# Side-chain replacements in a nanobody directed at YxlF

The target was the bacterial ABC transporter ATP-binding protein YxlF.

Target sequence: MSIKVDNLTKAYGSQLAVDGISFSLLPGEIVGFLGPNGAGKSTTMKILTGYLTPTSGSARVADFDVMSQSLSARRAIGYLPEHNPLYLDMYVKEFLLFSGKLYGIKGDKLKARVDEMVSLCGLEVEKKKKIGQLSKGYRQRVGLAQSFLHDPSVLILDEPTTGLDPNQIQEIRELIRTAGNNKTVLFSTHIMQEVEALCDRVIIINKGKVVNDSTLDNLRQTGHTLEETFRELTR

Starting nanobody, numbered sequentially along the chain: QVQLVESGGGLVQAGDSLRLSCAASGRTSDIKAMGWFRQAPGKERERVASIFLSDGSTDYADSVKGRFTISRDNAKRTLYLQMNTLKPEDTAVYYCAALGLHFLEYWGQGTQVTVSS

Here is the predicted structure of the unmutated complex.
Amino acid sequence: MSIKVDNLTKAYGSQLAVDGISFSLLPGEIVGFLGPNGAGKSTTMKILTGYLTPTSGSARVADFDVMSQSLSARRAIGYLPEHNPLYLDMYVKEFLLFSGKLYGIKGDKLKARVDEMVSLCGLEVEKKKKIGQLSKGYRQRVGLAQSFLHDPSVLILDEPTTGLDPNQIQEIRELIRTAGNNKTVLFSTHIMQEVEALCDRVIIINKGKVVNDSTLDNLRQTGHTLEETFRELTR
Amino acid sequence: QVQLVESGGGLVQAGDSLRLSCAASGRTSDIKAMGWFRQAPGKERERVASIFLSDGSTDYADSVKGRFTISRDNAKRTLYLQMNTLKPEDTAVYYCAALGLHFLEYWGQGTQVTVSS
């Protein structure tokens, strides 16, 4: 299993942000984590990436427990968080070099890998600009470039296309498809078009609970659209 | 969980020196880099200096090169910033920061440095 989540719960006082959720991803799957804002998507992803500790339950990434084997689990993950404001004063190339060093990539390998990611993510013009000077679309490209740097087996992408214009959305989708080839990808969204564009399977989360886990083909066989199913299950 | 506690701030005269300390505790094996950041009133937070724990390599903002030195005592889990030849422009709240994988950030509460002319 590339990702396995078992009865995962996160409480903030009496509020359950995540409430006993279970799901798993096989190697190579591209899965959408669909739900309304506040449904538990980011909380789940923060637990998987080691950003939050769950109240109870367990999670594994690349067969590493995210609690007891946290460093090994995190090395297997390329993570794109929803917000990343703290590096606005760094130049793009400076940030990518810095990021690669955090993962232990050094010397000529670091330089070559950063150059490869600048090319893959279409950042040639932007690499000498400060991140704060970039449009949101180019900031997302920088975030994706950083998430790919150490060549992880698992990509966890939190709202990767939200707030982008239609042309930027298409470019980010293609980048995810290209970089996600032969990898396990879990991406969160509240936008159904992103699920239909990028994945074969969707996990729907509402009020901290998994309310559906099925392929898009299986949903279509019910005679209902993804939108109809989503509305019914998140009522 | 990593906790960072800064100390050593205060009021000094231009040209003086000051040494900041940052004690790290908790799960410090997760830390891959540490640094000092500062924020002056009405300005964005800026990086001052950083150090990578794997090889000890350092980096400095242009405004402090030659005047500031970052160092770390691994045995004491303490990060230092030696600030020499202080200028009124160095007045800010100074924050210790630690970074793990995925840019998992840990921040101290900050310590005020005020440099009077």

All structures, and every gain, loss or lack of change described here, were estimated by computation rather than measured.

## 1. A33I

The first candidate, A33I in CDR1, was strongly disfavored by the calculation. Binder Ala33 had only grazed target Leu102, and with isoleucine the nanobody could not be placed reliably. The larger, branched side chain may have lacked room. The starting design remained the current lead.

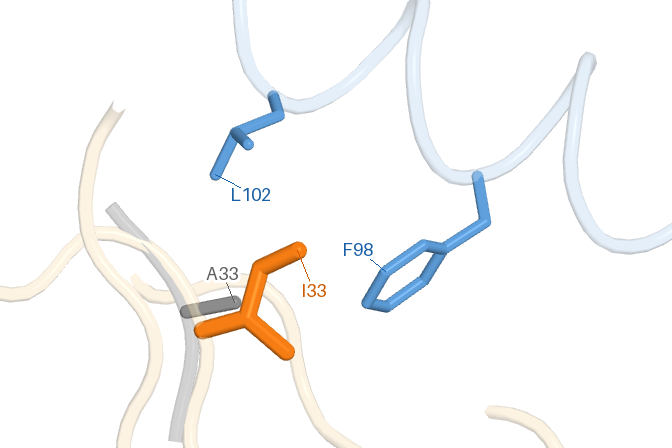
A33I near target Phe98 and Leu102, with the old side chain in gray, the new one in orange and target residues in blue. Each close-up shows one of several predicted models, with close polar atoms joined by dashes; the discussion ignores those that don't recur across predictions.

## 2. K32Y

The calculation disfavored K32Y, also in CDR1. Binder Lys32 had rested against target Leu102, presumably through its flexible hydrocarbon stem. A rigid ring may have fitted less easily, although the modelled complex was too uncertain to show this.

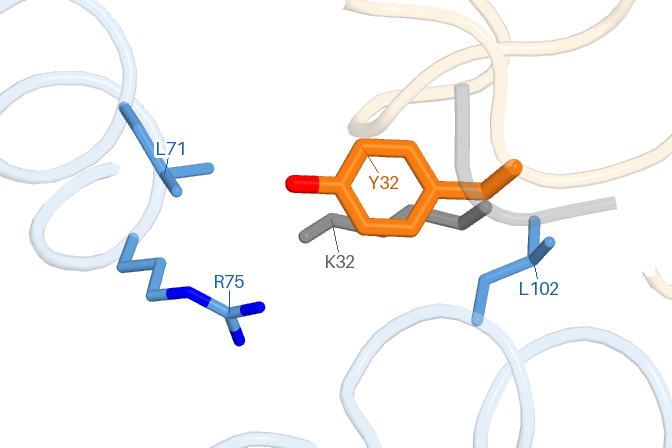
K32Y with target Leu71, Arg75 and Leu102.

## 3. D30F

D30F in CDR1 made no appreciable difference and was not retained. Binder Asp30 had formed a salt bridge with target Arg74, whereas phenylalanine lay against target Ser70 and Leu71. Elsewhere, binder Asp59 gained a salt bridge to target Lys101. The new interactions may have offset the lost one.

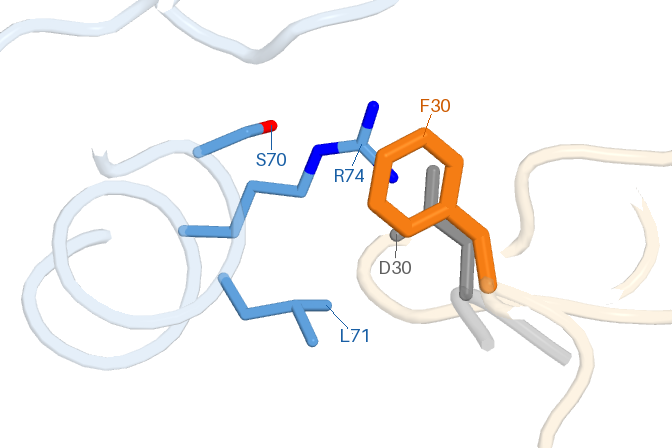
D30F beside target Ser70, Leu71 and Arg74.

## 4. L101W

In CDR3, the replacement L101W was disfavored. Binder Leu101 had nestled against target Arg74, Arg75 and Tyr103, but the tryptophan candidate yielded no dependable binding geometry. The indole ring was possibly too bulky for that site.

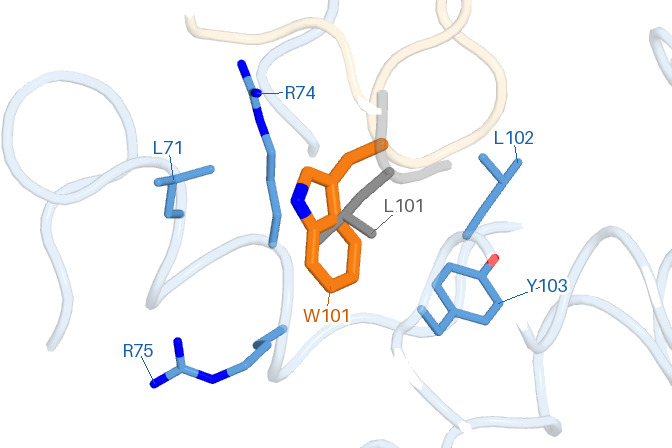
L101W among target Leu71, Arg74, Arg75, Leu102 and Tyr103.

## 5. D30E

The calculation was indifferent to D30E. The longer acidic side chain preserved the salt bridge with target Arg74 and added a hydrogen bond to target Ser70. Such a bond may be worth little where water competes for the same groups. The current lead kept Asp30.

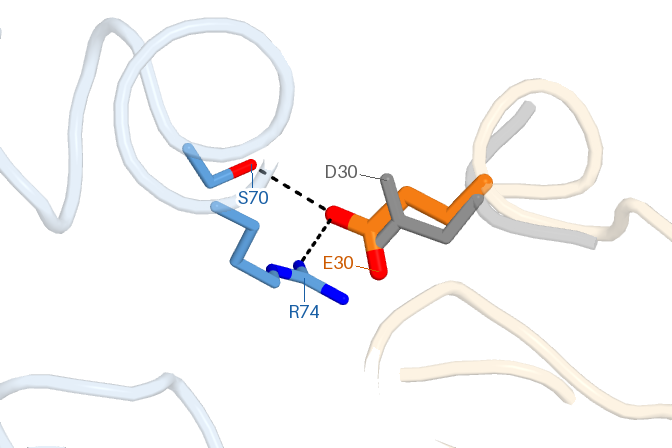
D30E with target Ser70 and Arg74.

## 6. L99V

L99V in CDR3 was favored by the calculation and became the current lead. Binder Leu99 had contacted target Phe98 and Leu102, while the shorter valine retained only the latter in this model. The contacts did not explain the gain, though a β-branched residue might have steadied the base of the loop.

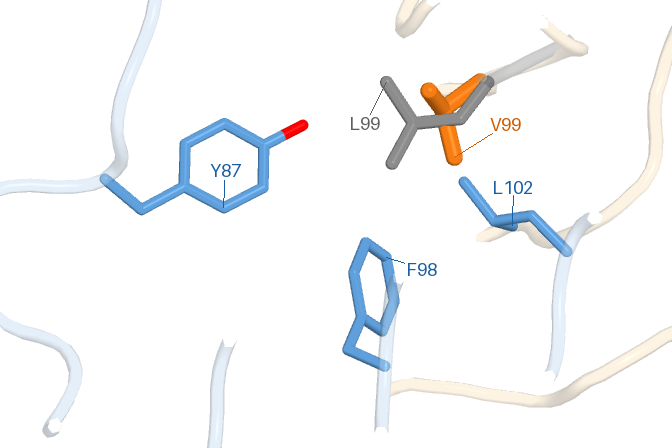
L99V near target Tyr87, Phe98 and Leu102.

## 7. D55R

The CDR2 charge reversal D55R was heavily disfavored. Binder Asp55 had made only glancing contact with target Lys106, and the arginine candidate had no trustworthy placement. Repulsion from that lysine was a plausible cause, since charges interact even without close packing.

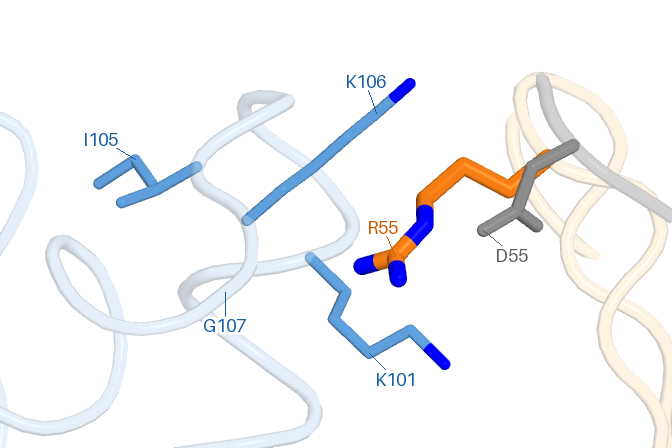
D55R superimposed on the earlier design's pose, with target Lys101, Ile105, Lys106 and Gly107.

## 8. H102Y

The candidate carrying H102Y in CDR3 was disfavored. Binder His102 had sat against target Thr49, Arg74, Ile77 and Tyr79, hydrogen bonding to the backbone of Thr49, Arg74 and Ile77, while its own backbone bonded to target Tyr51 and Tyr103. Tyrosine kept the packing but, of these bonds, only that to Thr49. Binder Leu101 also lost contact with target Arg75, suggesting that the larger ring had displaced the loop.

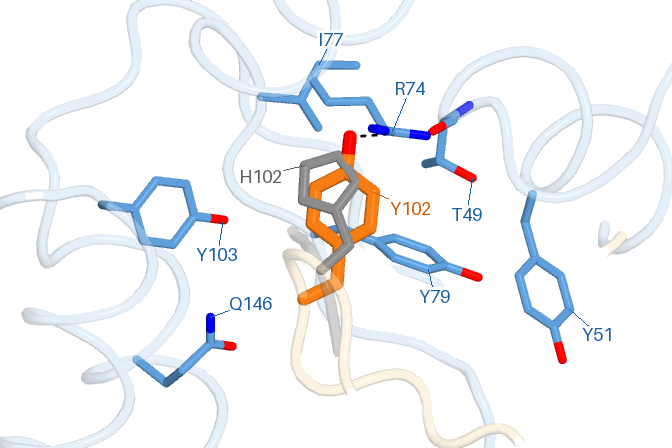
H102Y with target Thr49, Tyr51, Arg74, Ile77, Tyr79, Tyr103 and Gln146.

## 9. H102L

The calculation favored H102L, which joined L99V in the current lead. Leucine gave up the side-chain hydrogen bonds of histidine, yet preserved both the packing against target Thr49, Arg74, Ile77 and Tyr79 and the bonds from its backbone to target Tyr51 and Tyr103. Fit apparently mattered more than polarity here, perhaps because burying histidine carries a desolvation cost that leucine avoids.

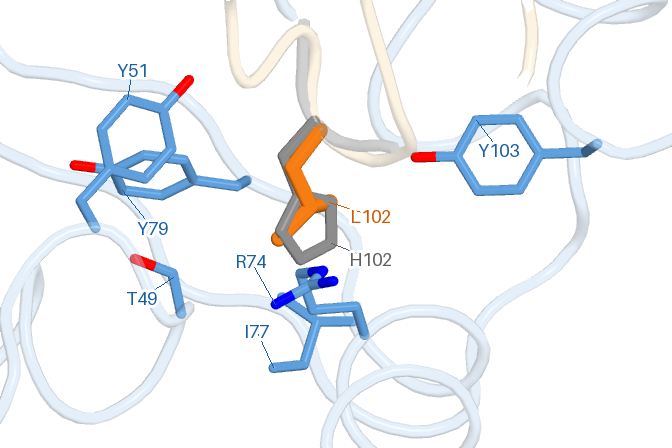
H102L among target Thr49, Tyr51, Arg74, Ile77, Tyr79 and Tyr103.

## 10. S54N

S54N in CDR2 was neutral and was not carried forward. Serine had brushed target Lys106, and asparagine made similarly faint contact with target Lys101 and Gly104. The position seemed too peripheral to distinguish between these small polar residues.

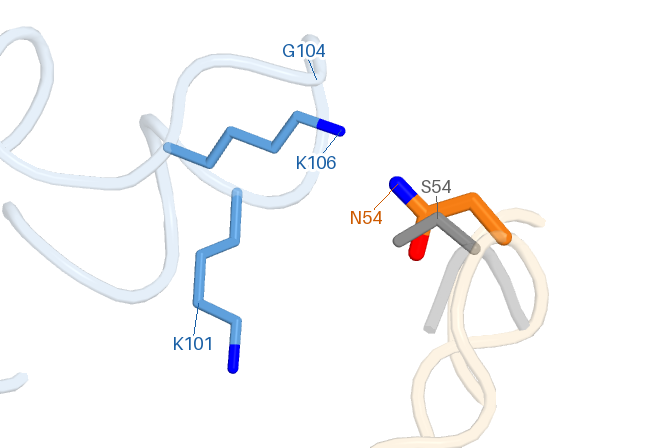
S54N near target Lys101, Gly104 and Lys106.

## 11. L101H

L101H was strongly disfavored by the calculation. In the current lead, binder Leu101 touched target Leu71, Arg74, Arg75, Leu102 and Tyr103, but histidine reached only Arg74. The backbone of binder Leu102 also lost its bonds to target Tyr51 and Tyr103, and a new contact between binder Phe37 and target Tyr87 did not compensate. A polar ring probably suited this surface of hydrophobic side chains and arginine stems poorly.

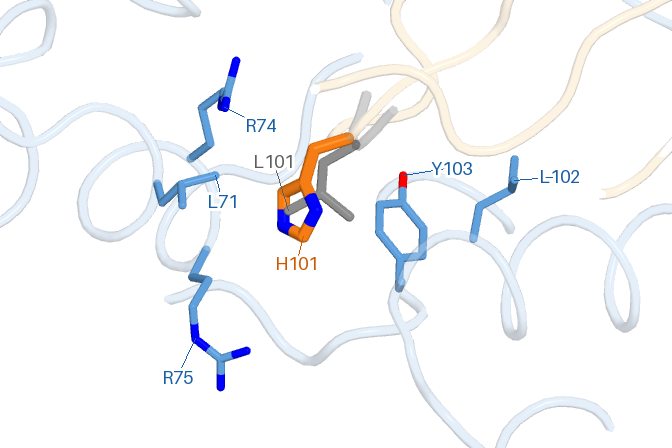
L101H with target Leu71, Arg74, Arg75, Leu102 and Tyr103.

## 12. R27V

The CDR1 replacement R27V was neither favored nor disfavored. Binder Arg27 had hydrogen bonded to target Ser70, whereas valine found no lasting partner. That bond therefore appeared dispensable, although arginine stayed in the current lead.

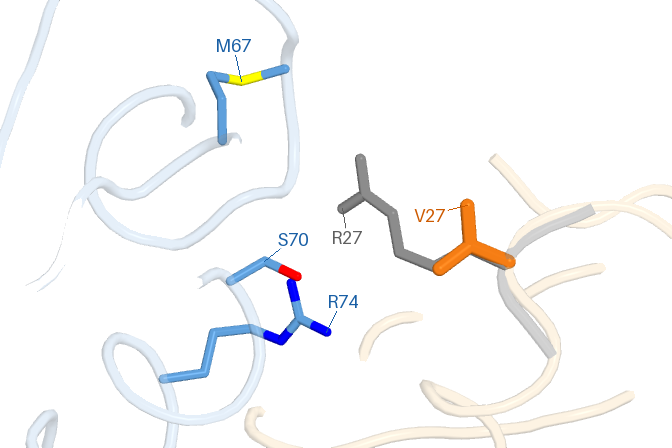
R27V near target Met67, Ser70 and Arg74.

## 13. L101W

Introduced alongside L99V and H102L, L101W was markedly disfavored. Tryptophan kept contact with target Leu71, Arg74, Arg75 and Tyr103 but lost target Leu102. Although binder Arg27 gained a hydrogen bond to the backbone of target Gly50, binder Leu102 lost its backbone bonds to target Tyr51 and Tyr103. Histidine at position 101 had broken the same bonds, suggesting that leucine there helped to seat its neighbor.

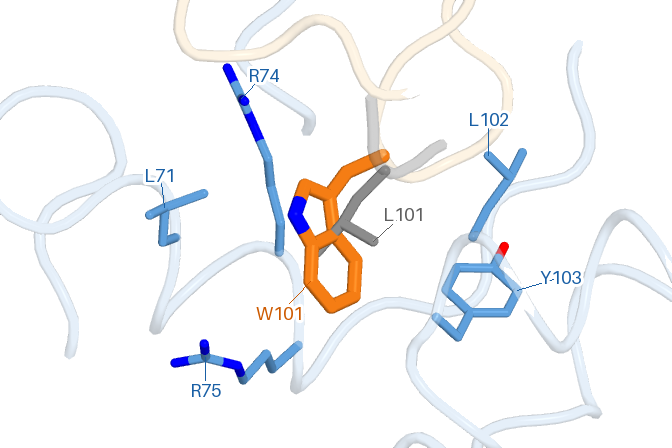
L101W beside target Leu71, Arg74, Arg75, Leu102 and Tyr103.

## 14. A33I

When repeated on the current lead, A33I was again strongly disfavored. Where alanine had scarcely reached target Leu102, isoleucine pressed against both it and target Phe98, but binder Phe52 lost its own contact with that leucine. The added bulk appeared to disturb existing packing.

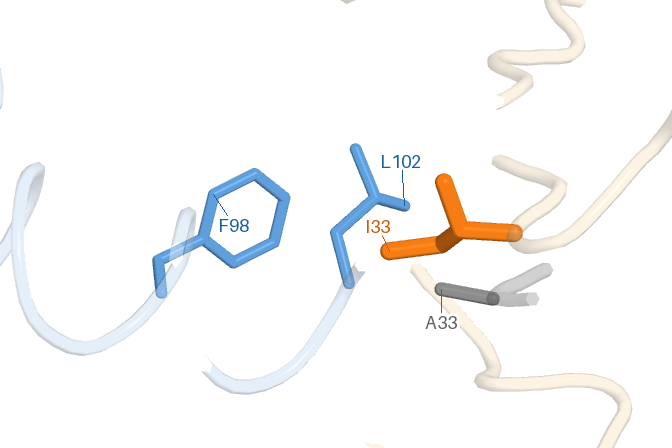
A33I with target Phe98 and Leu102.

## 15. F103L

F103L in CDR3 was favored and entered the current lead. Binder Phe103 had contacted target Tyr87, Phe95, Phe98, Ser99, Leu102 and Gln146, with a hydrogen bond from its backbone to target Tyr51. Leucine retained only the packing against Phe95 and Gln146. These losses left the improvement unexplained, though a smaller side chain may have fitted with less strain.

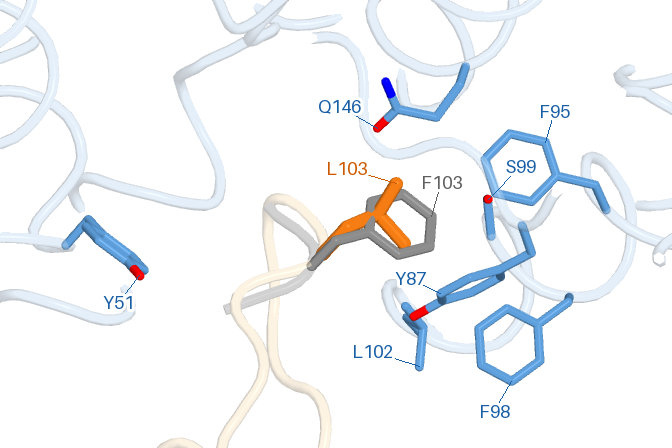
F103L among target Tyr51, Tyr87, Phe95, Phe98, Ser99, Leu102 and Gln146.

## 16. K32Y

On the updated lead, the calculation disfavored K32Y. Tyrosine maintained contact with target Leu102 and removed a positive charge from beside target Arg75. However, binder Val99 parted from target Leu102, and binder Glu105 lost its hydrogen bond to target Tyr87. These disruptions probably outweighed any relief of repulsion.

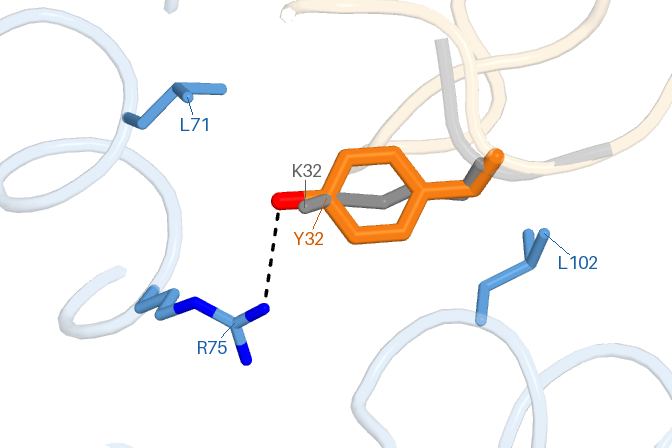
K32Y beside target Leu71, Arg75 and Leu102.

## 17. L104I

L104I in CDR3 left the prediction essentially unchanged and was not adopted. Both isomers lay against target Tyr51 and Arg74, so this site seemed insensitive to where the side chain branched.

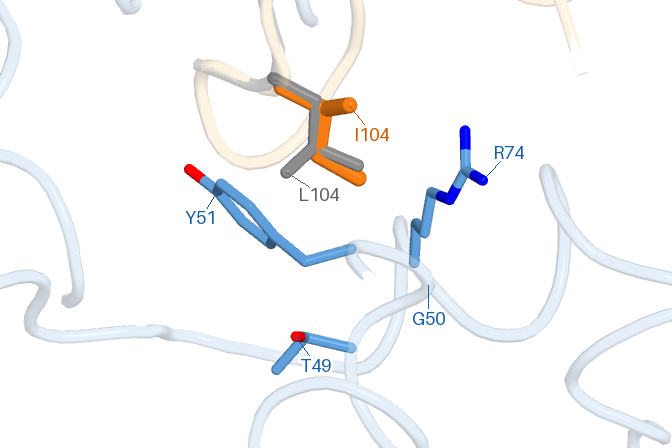
L104I with target Thr49, Gly50, Tyr51 and Arg74.

## The resulting design and the preferences of YxlF

The best design combined L99V, H102L and F103L. The calculation favored it greatly over the starting nanobody, and its interface was predicted with confidence.

Final sequence: QVQLVESGGGLVQAGDSLRLSCAASGRTSDIKAMGWFRQAPGKERERVASIFLSDGSTDYADSVKGRFTISRDNAKRTLYLQMNTLKPEDTAVYYCAAVGLLLLEYWGQGTQVTVSS

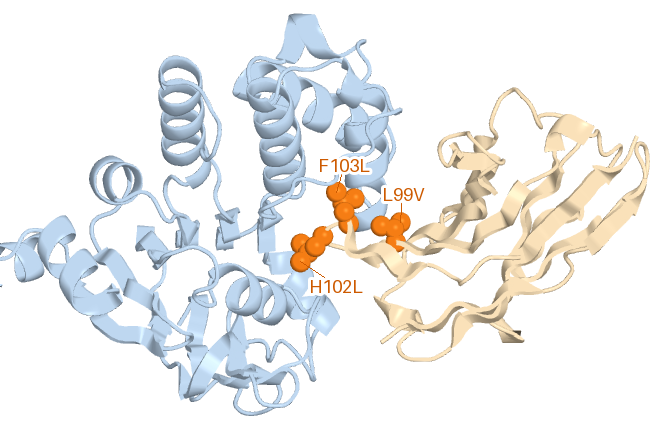
The final complex, with the target in pale blue, the binder in pale orange and the side chains changed by L99V, H102L and F103L as orange spheres.

The predictions favored an interface carried by aliphatic CDR3 side chains of moderate size. In the final model, binder Val99 met target Phe98 and Leu102, and binder Leu101 spanned target Leu71, Arg74, Arg75, Leu102 and Tyr103. Binder Leu102 occupied the site formed by target Thr49, Arg74, Ile77 and Tyr79, with its backbone bonded to target Tyr103. Binder Leu103 faced target Phe95 and Gln146, while either leucine or isoleucine served at position 104.

Around this core, binder Phe52 lay against target Phe98, Lys101 and Leu102, and binder Arg47, Ser57 and Glu105 made polar contacts with target Glu94, Lys101 and Tyr87, respectively. These positions were never varied, so their requirements remained untested. Binder positions 27, 30 and 54 tolerated the replacements tried without benefiting.

The predictions also favored keeping a small Ala33, a flexible Lys32 and an acidic Asp55 on the binder. They argued against added bulk at 33, tyrosine at 32 or 102, histidine or tryptophan at 101, and a positive charge at 55. Overall, they favored side chains that fitted without unsettling their neighbors, even when a larger residue touched more of the target.